The target is YxiG, an uncharacterized protein from Bacillus subtilis. Its binding site spans strands, loops and helical segments, mixing acidic side chains with hydrophobic patches.

Target sequence: MTMYQTINEWVDYIDKGCSVLHLDFNVFKKELSLDIKVFEDEGEYTHKISFQNVASAYYSADVGDMRLEKIDPEEYNWQVFEMSYHPEGIGNLSNSIIPEYQSNANFLIDMNRMLIAIEAETVRFDDQSFYAYQLNTK

Starting antibody Fv: VH: QVQLVQSGAEVKKPGASVKVSCKASGYTFAFFYINWVRQAPGQGLEWMGDINMNNGETQYDKKFQGRVTMTRDTSISTAYMELSRLRSDDTAVYYCARSKGYYDPDRRLSVWGQGTTVTVSS VL: DIQMTQSPSFLSASVGDRVTITCRASQGISNYLAWYQQKPEKAPKRLIYAASLLQSGVPSRFSGSGSGTEFTLTISSLQPEDFATYYCQQYNSVPVTFGQGTKLEIK

Here is the predicted structure of the unmutated complex.
Amino acid sequence: MTMYQTINEWVDYIDKGCSVLHLDFNVFKKELSLDIKVFEDEGEYTHKISFQNVASAYYSADVGDMRLEKIDPEEYNWQVFEMSYHPEGIGNLSNSIIPEYQSNANFLIDMNRMLIAIEAETVRFDDQSFYAYQLNTK
Amino acid sequence: QVQLVQSGAEVKKPGASVKVSCKASGYTFAFFYINWVRQAPGQGLEWMGDINMNNGETQYDKKFQGRVTMTRDTSISTAYMELSRLRSDDTAVYYCARSKGYYDPDRRLSVWGQGTTVTVSS
Amino acid sequence: DIQMTQSPSFLSASVGDRVTITCRASQGISNYLAWYQQKPEKAPKRLIYAASLLQSGVPSRFSGSGSGTEFTLTISSLQPEDFATYYCQQYNSVPVTFGQGTKLEIK
């Protein structure tokens, strides 16, 4: 049912509304993964997203005044607000203090109160792998 | 496909009411808010309010408080905006637009309806 | 209420030009700022959120920067399809407010 041919089709599917059940970043394997639950009219579907050969990652815990506030994870229904794929890289980020970061990330995940920008060679959705890296690193 | 499809154009007289519908498809309705934004001819965008599609809770801009009612019907994934006691300066295109949030509603407007023209003339 | 002031209100430029539109908030809004493009008789289309994050499918010639009270939208090399009106929008607090718009005309 959730067999798509392109990264953008998968990203569009996920943007329909989903909960994040688990997020893990194994720096030694250069792998960042999410377990998500997508809610459809007729059921719930669990998916695994794996970003592989991660060259860089940016994490911001919150935007604005709550950047250093402690979070009770049980107070939140963790959700993907935005996910996007940028084969040419996002170029720029900001946060509440720094108006401009340069970034080669090719994926963005905005979830609740945190932003994750990921530079990855490959993304895997369940059993489907896609080559995702199109940047010239020279 | 995530879509918001609005009801058709309306012509009304001053003092009447108008009810615009916004049907959502292609996403999980309960995770989102529907915002209503209007644009008078030649003018900019004006936020009117929002509704939580899960529980029906609303917030209205003070300018429209008392004249606007936002509702939803979860069985058909449809939001409604009703504006009463219409005046000629209520002539505008009315848009619905989707946003997300649980604890801190995040009113960046990701998907927009095509707009509904409401003309109020005597 | 937070007021959003765009400048310029009108801008005329040629294909290939670098174009910058600014947006100023009457009080701090962190990076809770979005940019929208609107073509005649069409709904607005979001280009940028969180001051600098491109919406999927938006050309890389668009970029945003800023935090606090001062924000910019830049088009690095103007294309014919970029003729439109651009709006900034704060989503830091209710009521949500928009800038008055910048109409971009191509020479």

All structures and binding outcomes here are computed, and none is measured. Numbering runs sequentially along each chain. Each variant is compared with the template, the best design so far, and its swaps carry forward only where stated.

## Variant 1

Problem: What happens with heavy-chain Thr28 to Asn and light-chain Tyr32 to Asn?

Solution: The variant is predicted to bind far worse. In the template, Thr28 in CDR-H1 hydrogen-bonds to the backbones of target Lys16 and Phe39, while Tyr32 in CDR-L1 rests against target Val63. No reliable pose emerges to explain the loss.

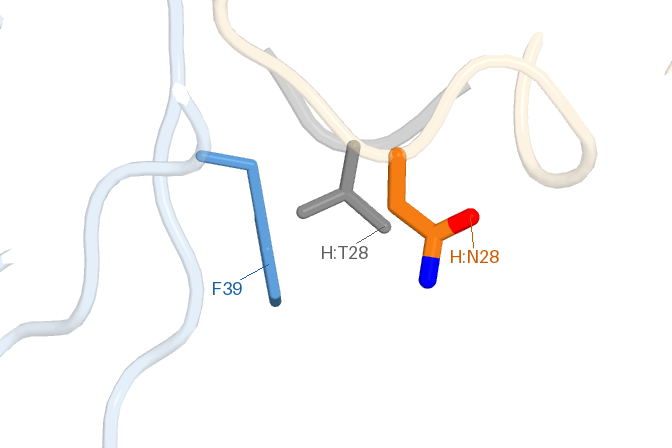
Heavy-chain Thr28 to Asn near target Phe39, with the old binder overlaid on the new pose (old side chain gray, new orange, target blue). In every panel, a dashed line is a polar contact in that particular model; only those that persist from model to model count as bonds in the text.

## Variant 2

Problem: How does heavy-chain Asp106 to Gly fare with light-chain Tyr32 to Asn?

Solution: Predicted binding is probably worse. Gly106 in CDR-H3 gives up the aspartate's contact with target Phe81, and Asn32 only grazes target Val63. Both smaller residues may leave hydrophobic surface uncovered.

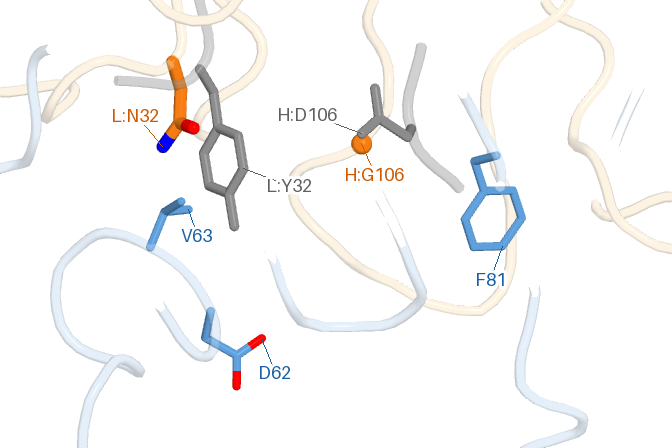
Light-chain Tyr32 to Asn and heavy-chain Asp106 to Gly, with target Asp62, Val63 and Phe81.

## Variant 3

Problem: What about heavy-chain Gly26 to Gln and Asp104 to Leu, plus light-chain Leu54 to His?

Solution: These swaps are predicted to weaken binding greatly. Gly26 and Asp104 have little target contact to lose, while Leu54 in CDR-L2 hydrogen-bonds through its backbone to target His86. The new pose is too uncertain to reveal a cause.

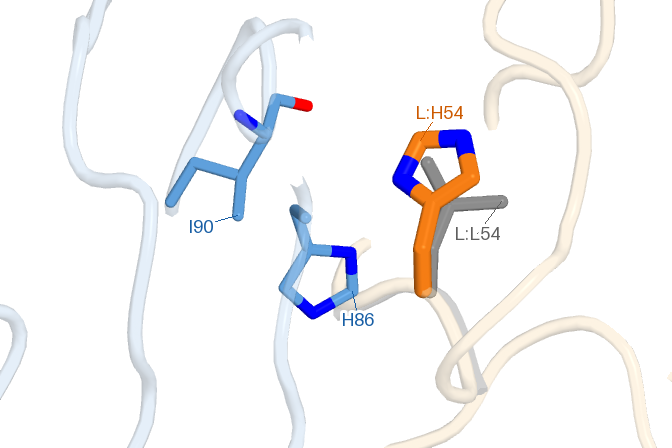
Light-chain Leu54 to His, with target His86 and Ile90.

## Variant 4

Problem: What follows from heavy-chain Thr28 to Glu and light-chain Leu53 to Trp?

Solution: The pair is predicted to bind worse. Leu53 sits against a hydrophobic cluster of target Leu93, Leu108 and Leu115. Tryptophan may be too bulky there, but no dependable pose supports this, and Glu28 could also contribute.

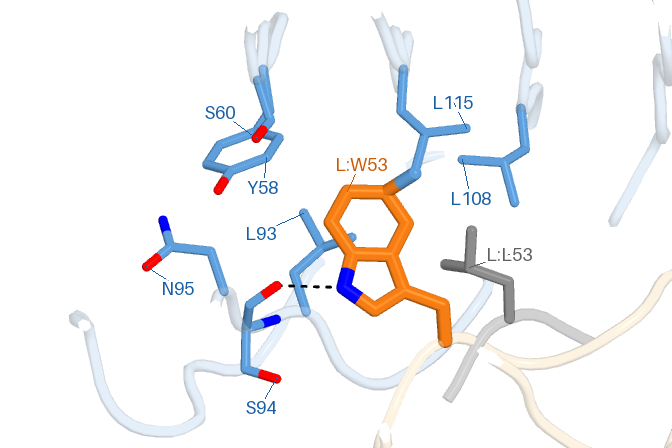
Light-chain Leu53 to Trp, with target Leu93, Leu108 and Leu115.

## Variant 5

Problem: What do heavy-chain Thr28 to Asn and Pro105 to Tyr do alongside light-chain Gln55 to His?

Solution: They are predicted to strengthen binding, and all enter the template. Where Gln55 only brushes target Glu82, His55 hydrogen-bonds to this acidic residue, a plausible source of the gain. Asn28 stays against target Phe39 but loses the hydrogen bond there. Neither Pro105 nor Tyr105 makes steady contact.

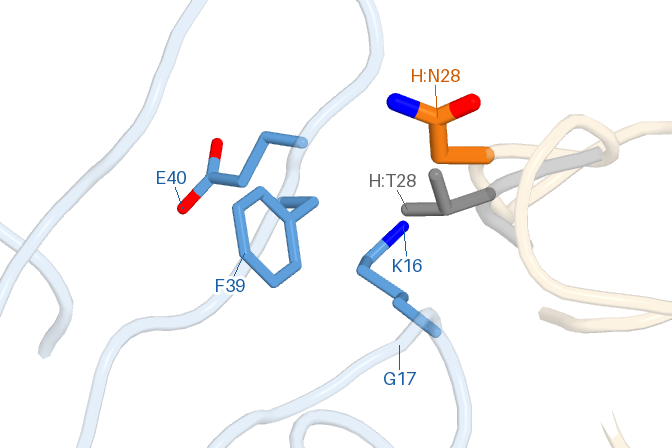
Heavy-chain Thr28 to Asn, with target Lys16 and Phe39.

## Variant 6

Problem: How does heavy-chain Phe32 to Leu combine with light-chain Asn31 to Ser and His55 to Gln?

Solution: Predicted binding is about the same. Leu32 loses contact with target Gly17, Ser31 scarcely reaches target Val63, and Gln55 drops the bond to target Glu82. New hydrogen bonds from heavy-chain Asn28 and Arg98 to the target backbone may compensate.

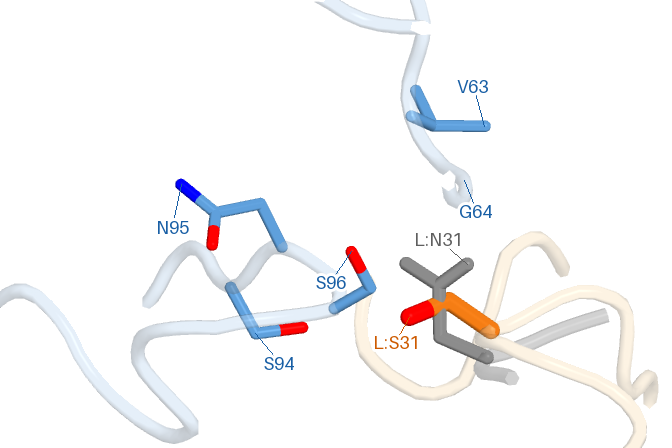
Light-chain Asn31 to Ser, with target Val63, Asn95 and Ser96.

## Variant 7

Problem: What comes of light-chain Tyr32 to Gln and Leu53 to Phe?

Solution: The variant is predicted to bind about as well. Phe53 meets the same three target leucines as Leu53, suggesting that this patch accepts a modest aromatic ring. Gln32 loses the tyrosine's hydrogen bond to target Asp62, while the heavy chain gains some bonds elsewhere.

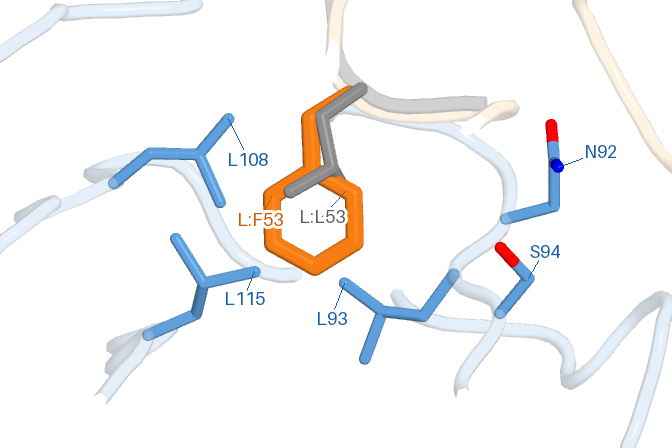
Light-chain Leu53 to Phe, with target Leu93, Leu108 and Leu115.

## Variant 8

Problem: What is the effect of light-chain Leu54 to Arg and Asn92 to Tyr?

Solution: This variant is predicted to bind better and becomes the template. Arg54 keeps the backbone bond to target His86 and adds hydrogen bonds to that residue and the backbone of target Gly89, as suits a long hydrogen-bond donor. Position 92 in CDR-L3 makes no steady contact either way, though an indirect contribution remains possible.

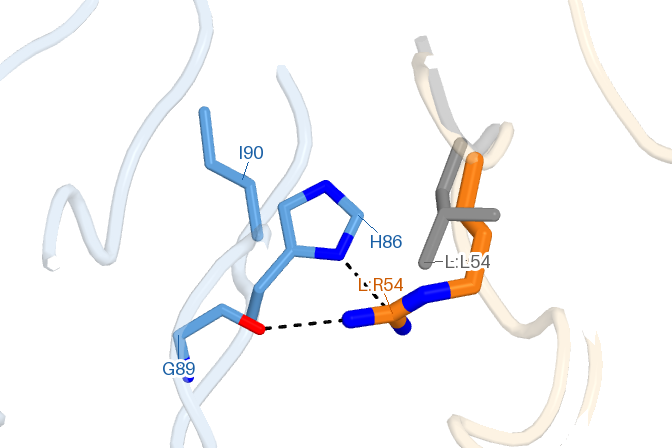
Light-chain Leu54 to Arg, with target His86 and Gly89.

## Variant 9

Problem: How do light-chain His55 to Gln and Tyr92 to Asn fare?

Solution: Binding is predicted to weaken sharply. Gln55 loses the hydrogen bond and packing with target Glu82, and heavy-chain contacts with target Phe39 disappear. Position 92 still has no steady partner. Because variant 6 tolerates Gln55, its lost bond may not explain the whole drop.

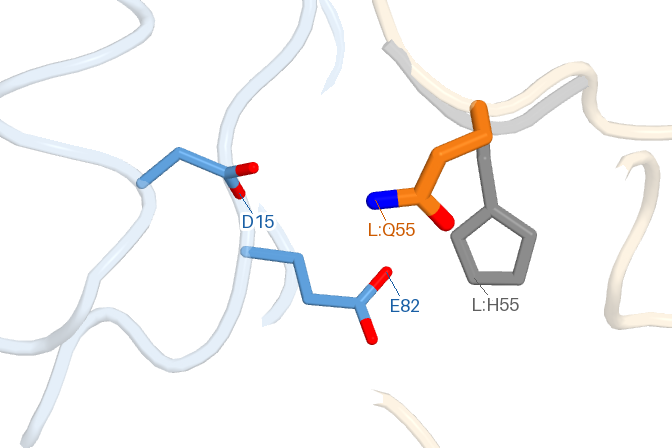
Light-chain His55 to Gln, with target Asp15 and Glu82.

## Variant 10

Problem: What happens with heavy-chain Phe32 to Thr and light-chain Ser56 to Tyr?

Solution: The swaps are predicted to weaken binding. Thr32 gives up aromatic packing against target Phe81. Tyr56 trades target Glu82 and Ser84 for the helical Asn8, Val11 and Asp12, and the pose shifts. The salt bridge from heavy-chain Lys100 to target Asp110 also breaks, so the losses may outweigh the new contacts.

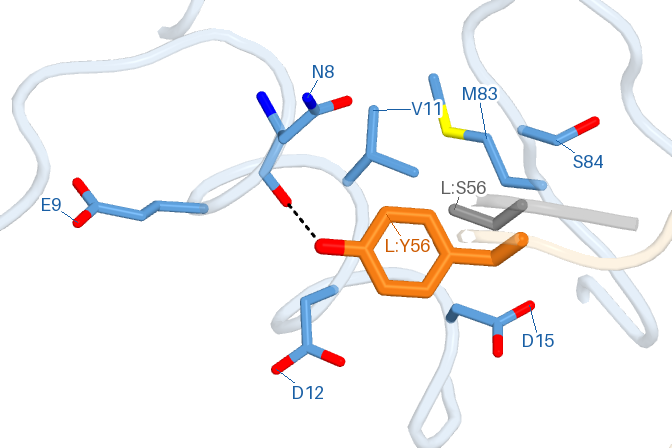
Light-chain Ser56 to Tyr, with target Asn8, Val11 and Asp12.

## Variant 11

Problem: What about heavy-chain Tyr105 to Asn with light-chain Tyr32 to Asn and Arg54 to Leu?

Solution: The combination is predicted to bind far worse. Leu54 loses the hydrogen bonds to target His86 and Gly89, and the shorter Asn32 hardly reaches target Val63, which tyrosine both bonds to and covers. Position 105 lacks steady contact throughout, making the light-chain losses the likelier cause.

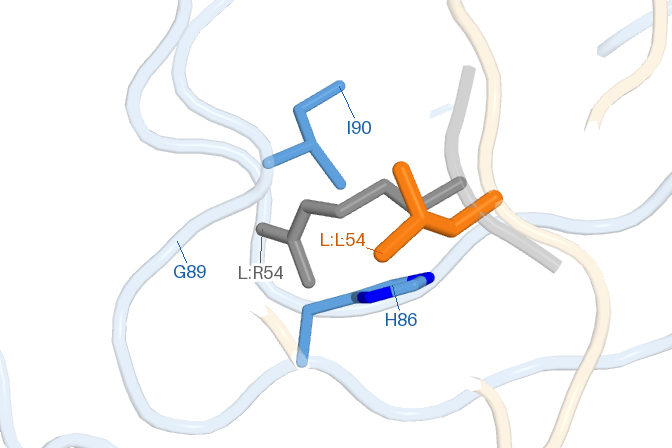
Light-chain Arg54 to Leu, with target His86 and Gly89.

## Variant 12

Problem: What does heavy-chain Gly26 to Gln do with light-chain Ser30 to Phe and Asn31 to Trp?

Solution: Much weaker binding is predicted. Trp31 lies against target Asn95 and Ser96 but forfeits asparagine's hydrogen bonds to target Ser94, perhaps a poor trade on a polar loop. Position 30 still meets target Ser96, and position 26 still skims target Lys16.

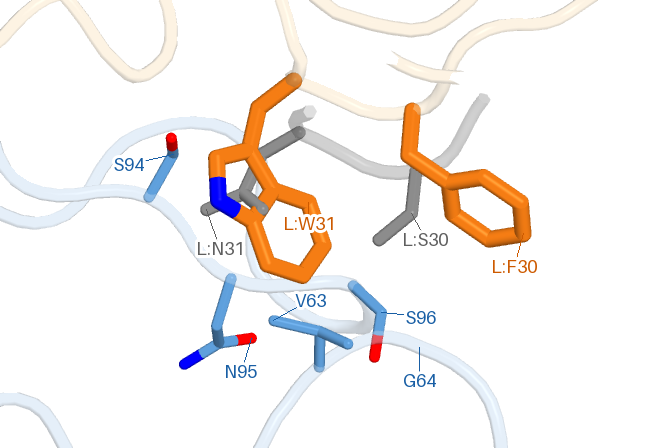
Light-chain Asn31 to Trp and Ser30 to Phe, with target Ser94, Asn95 and Ser96.

## Variant 13

Problem: How does heavy-chain Tyr103 to Glu fare with light-chain Tyr49 to Leu and Leu53 to Trp?

Solution: This set is predicted to bind far worse. Glu103 replaces packing against target Tyr76 with a negative charge near target Asp62, which probably repels it. Trp53 exchanges target Leu108 for Val63, and framework position 49 loses its faint contacts. Light-chain His55 also loses its bond to target Glu82.

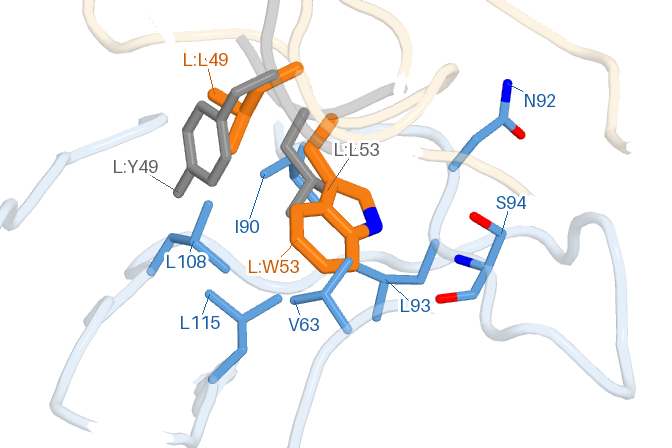
Light-chain Leu53 to Trp and Tyr49 to Leu, with target Val63, Leu93, Leu108 and Leu115.

## Variant 14

Problem: What follows from heavy-chain Asn28 to Thr and Asp104 to Asn, plus light-chain Arg54 to Leu?

Solution: They are predicted to weaken binding greatly. In a shifted pose, Leu54 bonds through its backbone to target Ser84 and His86, but cannot supply arginine's side-chain bonds. Thr28 loosens from target Phe39, and Asn104 has no steady partner. No single swap can be blamed.

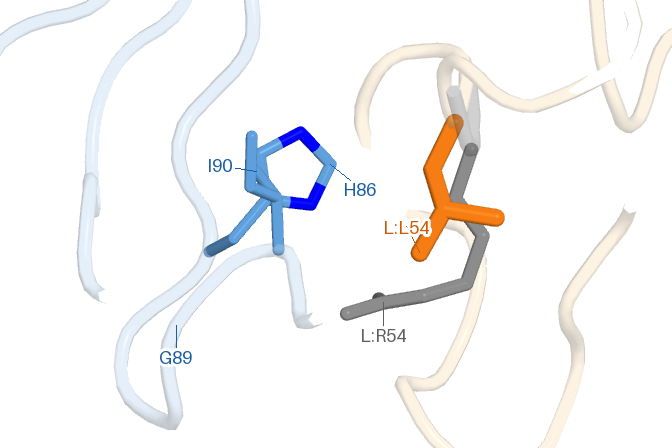
Light-chain Arg54 to Leu, with target His86, Gly89 and Ile90.

## Variant 15

Problem: What comes of light-chain Arg54 to Asn and Ser56 to His?

Solution: The variant is predicted to bind slightly better and becomes the template. His56 keeps serine's contacts with target Glu82 and Ser84, reaches target Val11, Asp12 and Asp15, and hydrogen-bonds to Asp12. A polar ring spanning strand and acidic helix may offset the bonds that Asn54 loses to target His86 and Gly89.

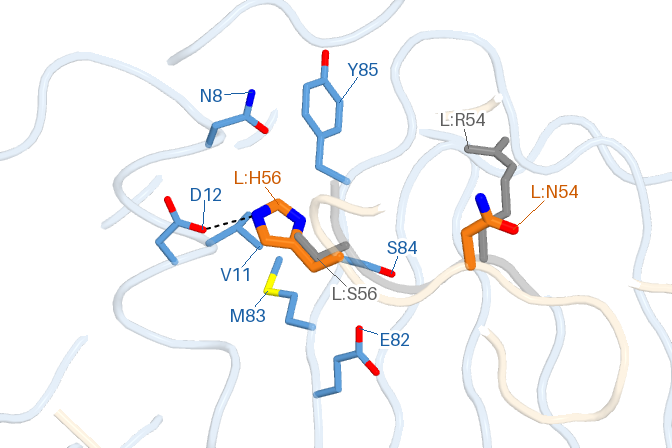
Light-chain Ser56 to His and Arg54 to Asn, with target Val11, Asp12, Glu82 and Ser84.

## Variant 16

Problem: What is the effect of heavy-chain Tyr103 to Lys with light-chain Tyr32 to Arg and His56 to Ser?

Solution: Predicted binding hardly changes, and the template stays. Lys103 turns packing against target Glu75 into a salt bridge, while Arg32 replaces tyrosine's hydrogen bonds with a salt bridge to target Asp62. These charge pairs may balance the helix contacts lost with Ser56.

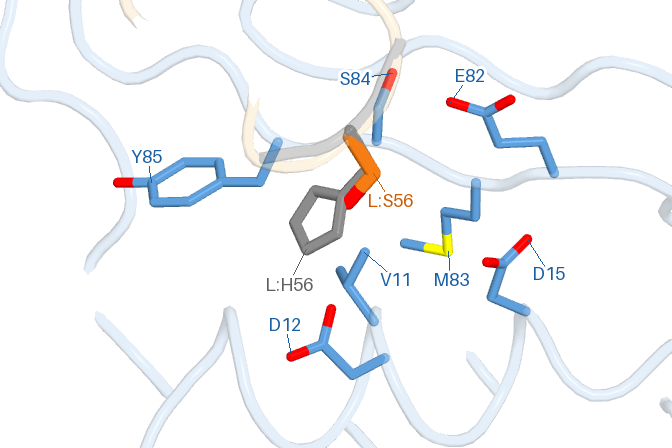
Light-chain His56 to Ser, with target Val11, Asp12, Asp15 and Glu82.

## The resulting design

Variant 15 is the best overall and is predicted to bind far better than the start, with moderate confidence in its modelled interface. It carries heavy-chain Asn28 and Tyr105, and light-chain Asn54, His55, His56 and Tyr92.

Final sequence: VH: QVQLVQSGAEVKKPGASVKVSCKASGYNFAFFYINWVRQAPGQGLEWMGDINMNNGETQYDKKFQGRVTMTRDTSISTAYMELSRLRSDDTAVYYCARSKGYYDYDRRLSVWGQGTTVTVSS VL: DIQMTQSPSFLSASVGDRVTITCRASQGISNYLAWYQQKPEKAPKRLIYAASLNHHGVPSRFSGSGSGTEFTLTISSLQPEDFATYYCQQYYSVPVTFGQGTKLEIK

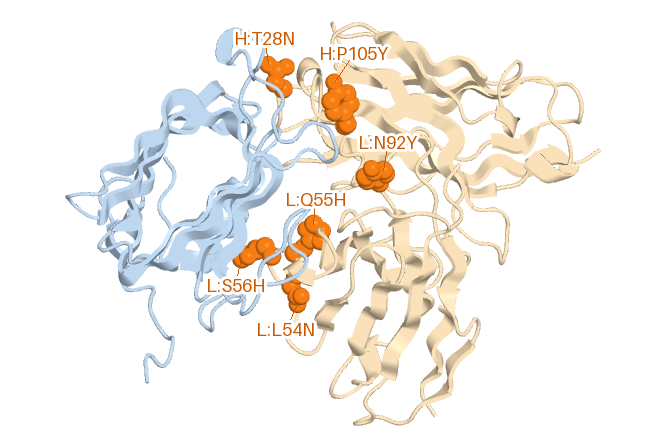
The final complex, with the target pale blue, the binder pale orange and side chains that differ from the start as orange spheres.

Since every variant combines swaps, the preferences at single positions are inferences. In light-chain CDR-L2, the predictions favor leucine or phenylalanine at 53 against the target's leucine cluster, and histidine at 55 beside target Glu82. They also favor either Arg54 reaching target His86 and Gly89, or Asn54 paired with His56 reaching the helix. In light-chain CDR-L1, they favor a small polar residue at 31 and tyrosine at 32, where glutamine and arginine also appear tolerated.

In the final model, heavy-chain Phe32 covers target Phe81, and heavy-chain Tyr105 meets target Val63 and Met66. Positive charges answer the target's acids: heavy-chain Lys100 and Arg108 pair with target Asp110, and light-chain Arg46 with target Asp15 and Glu82. Heavy-chain position 103 appears to accept tyrosine or lysine.

The predictions disfavor combinations containing heavy-chain Gln26 or Glu103, those containing light-chain Trp31, Asn32, Trp53 or Tyr56, and those returning light-chain Arg54 to leucine.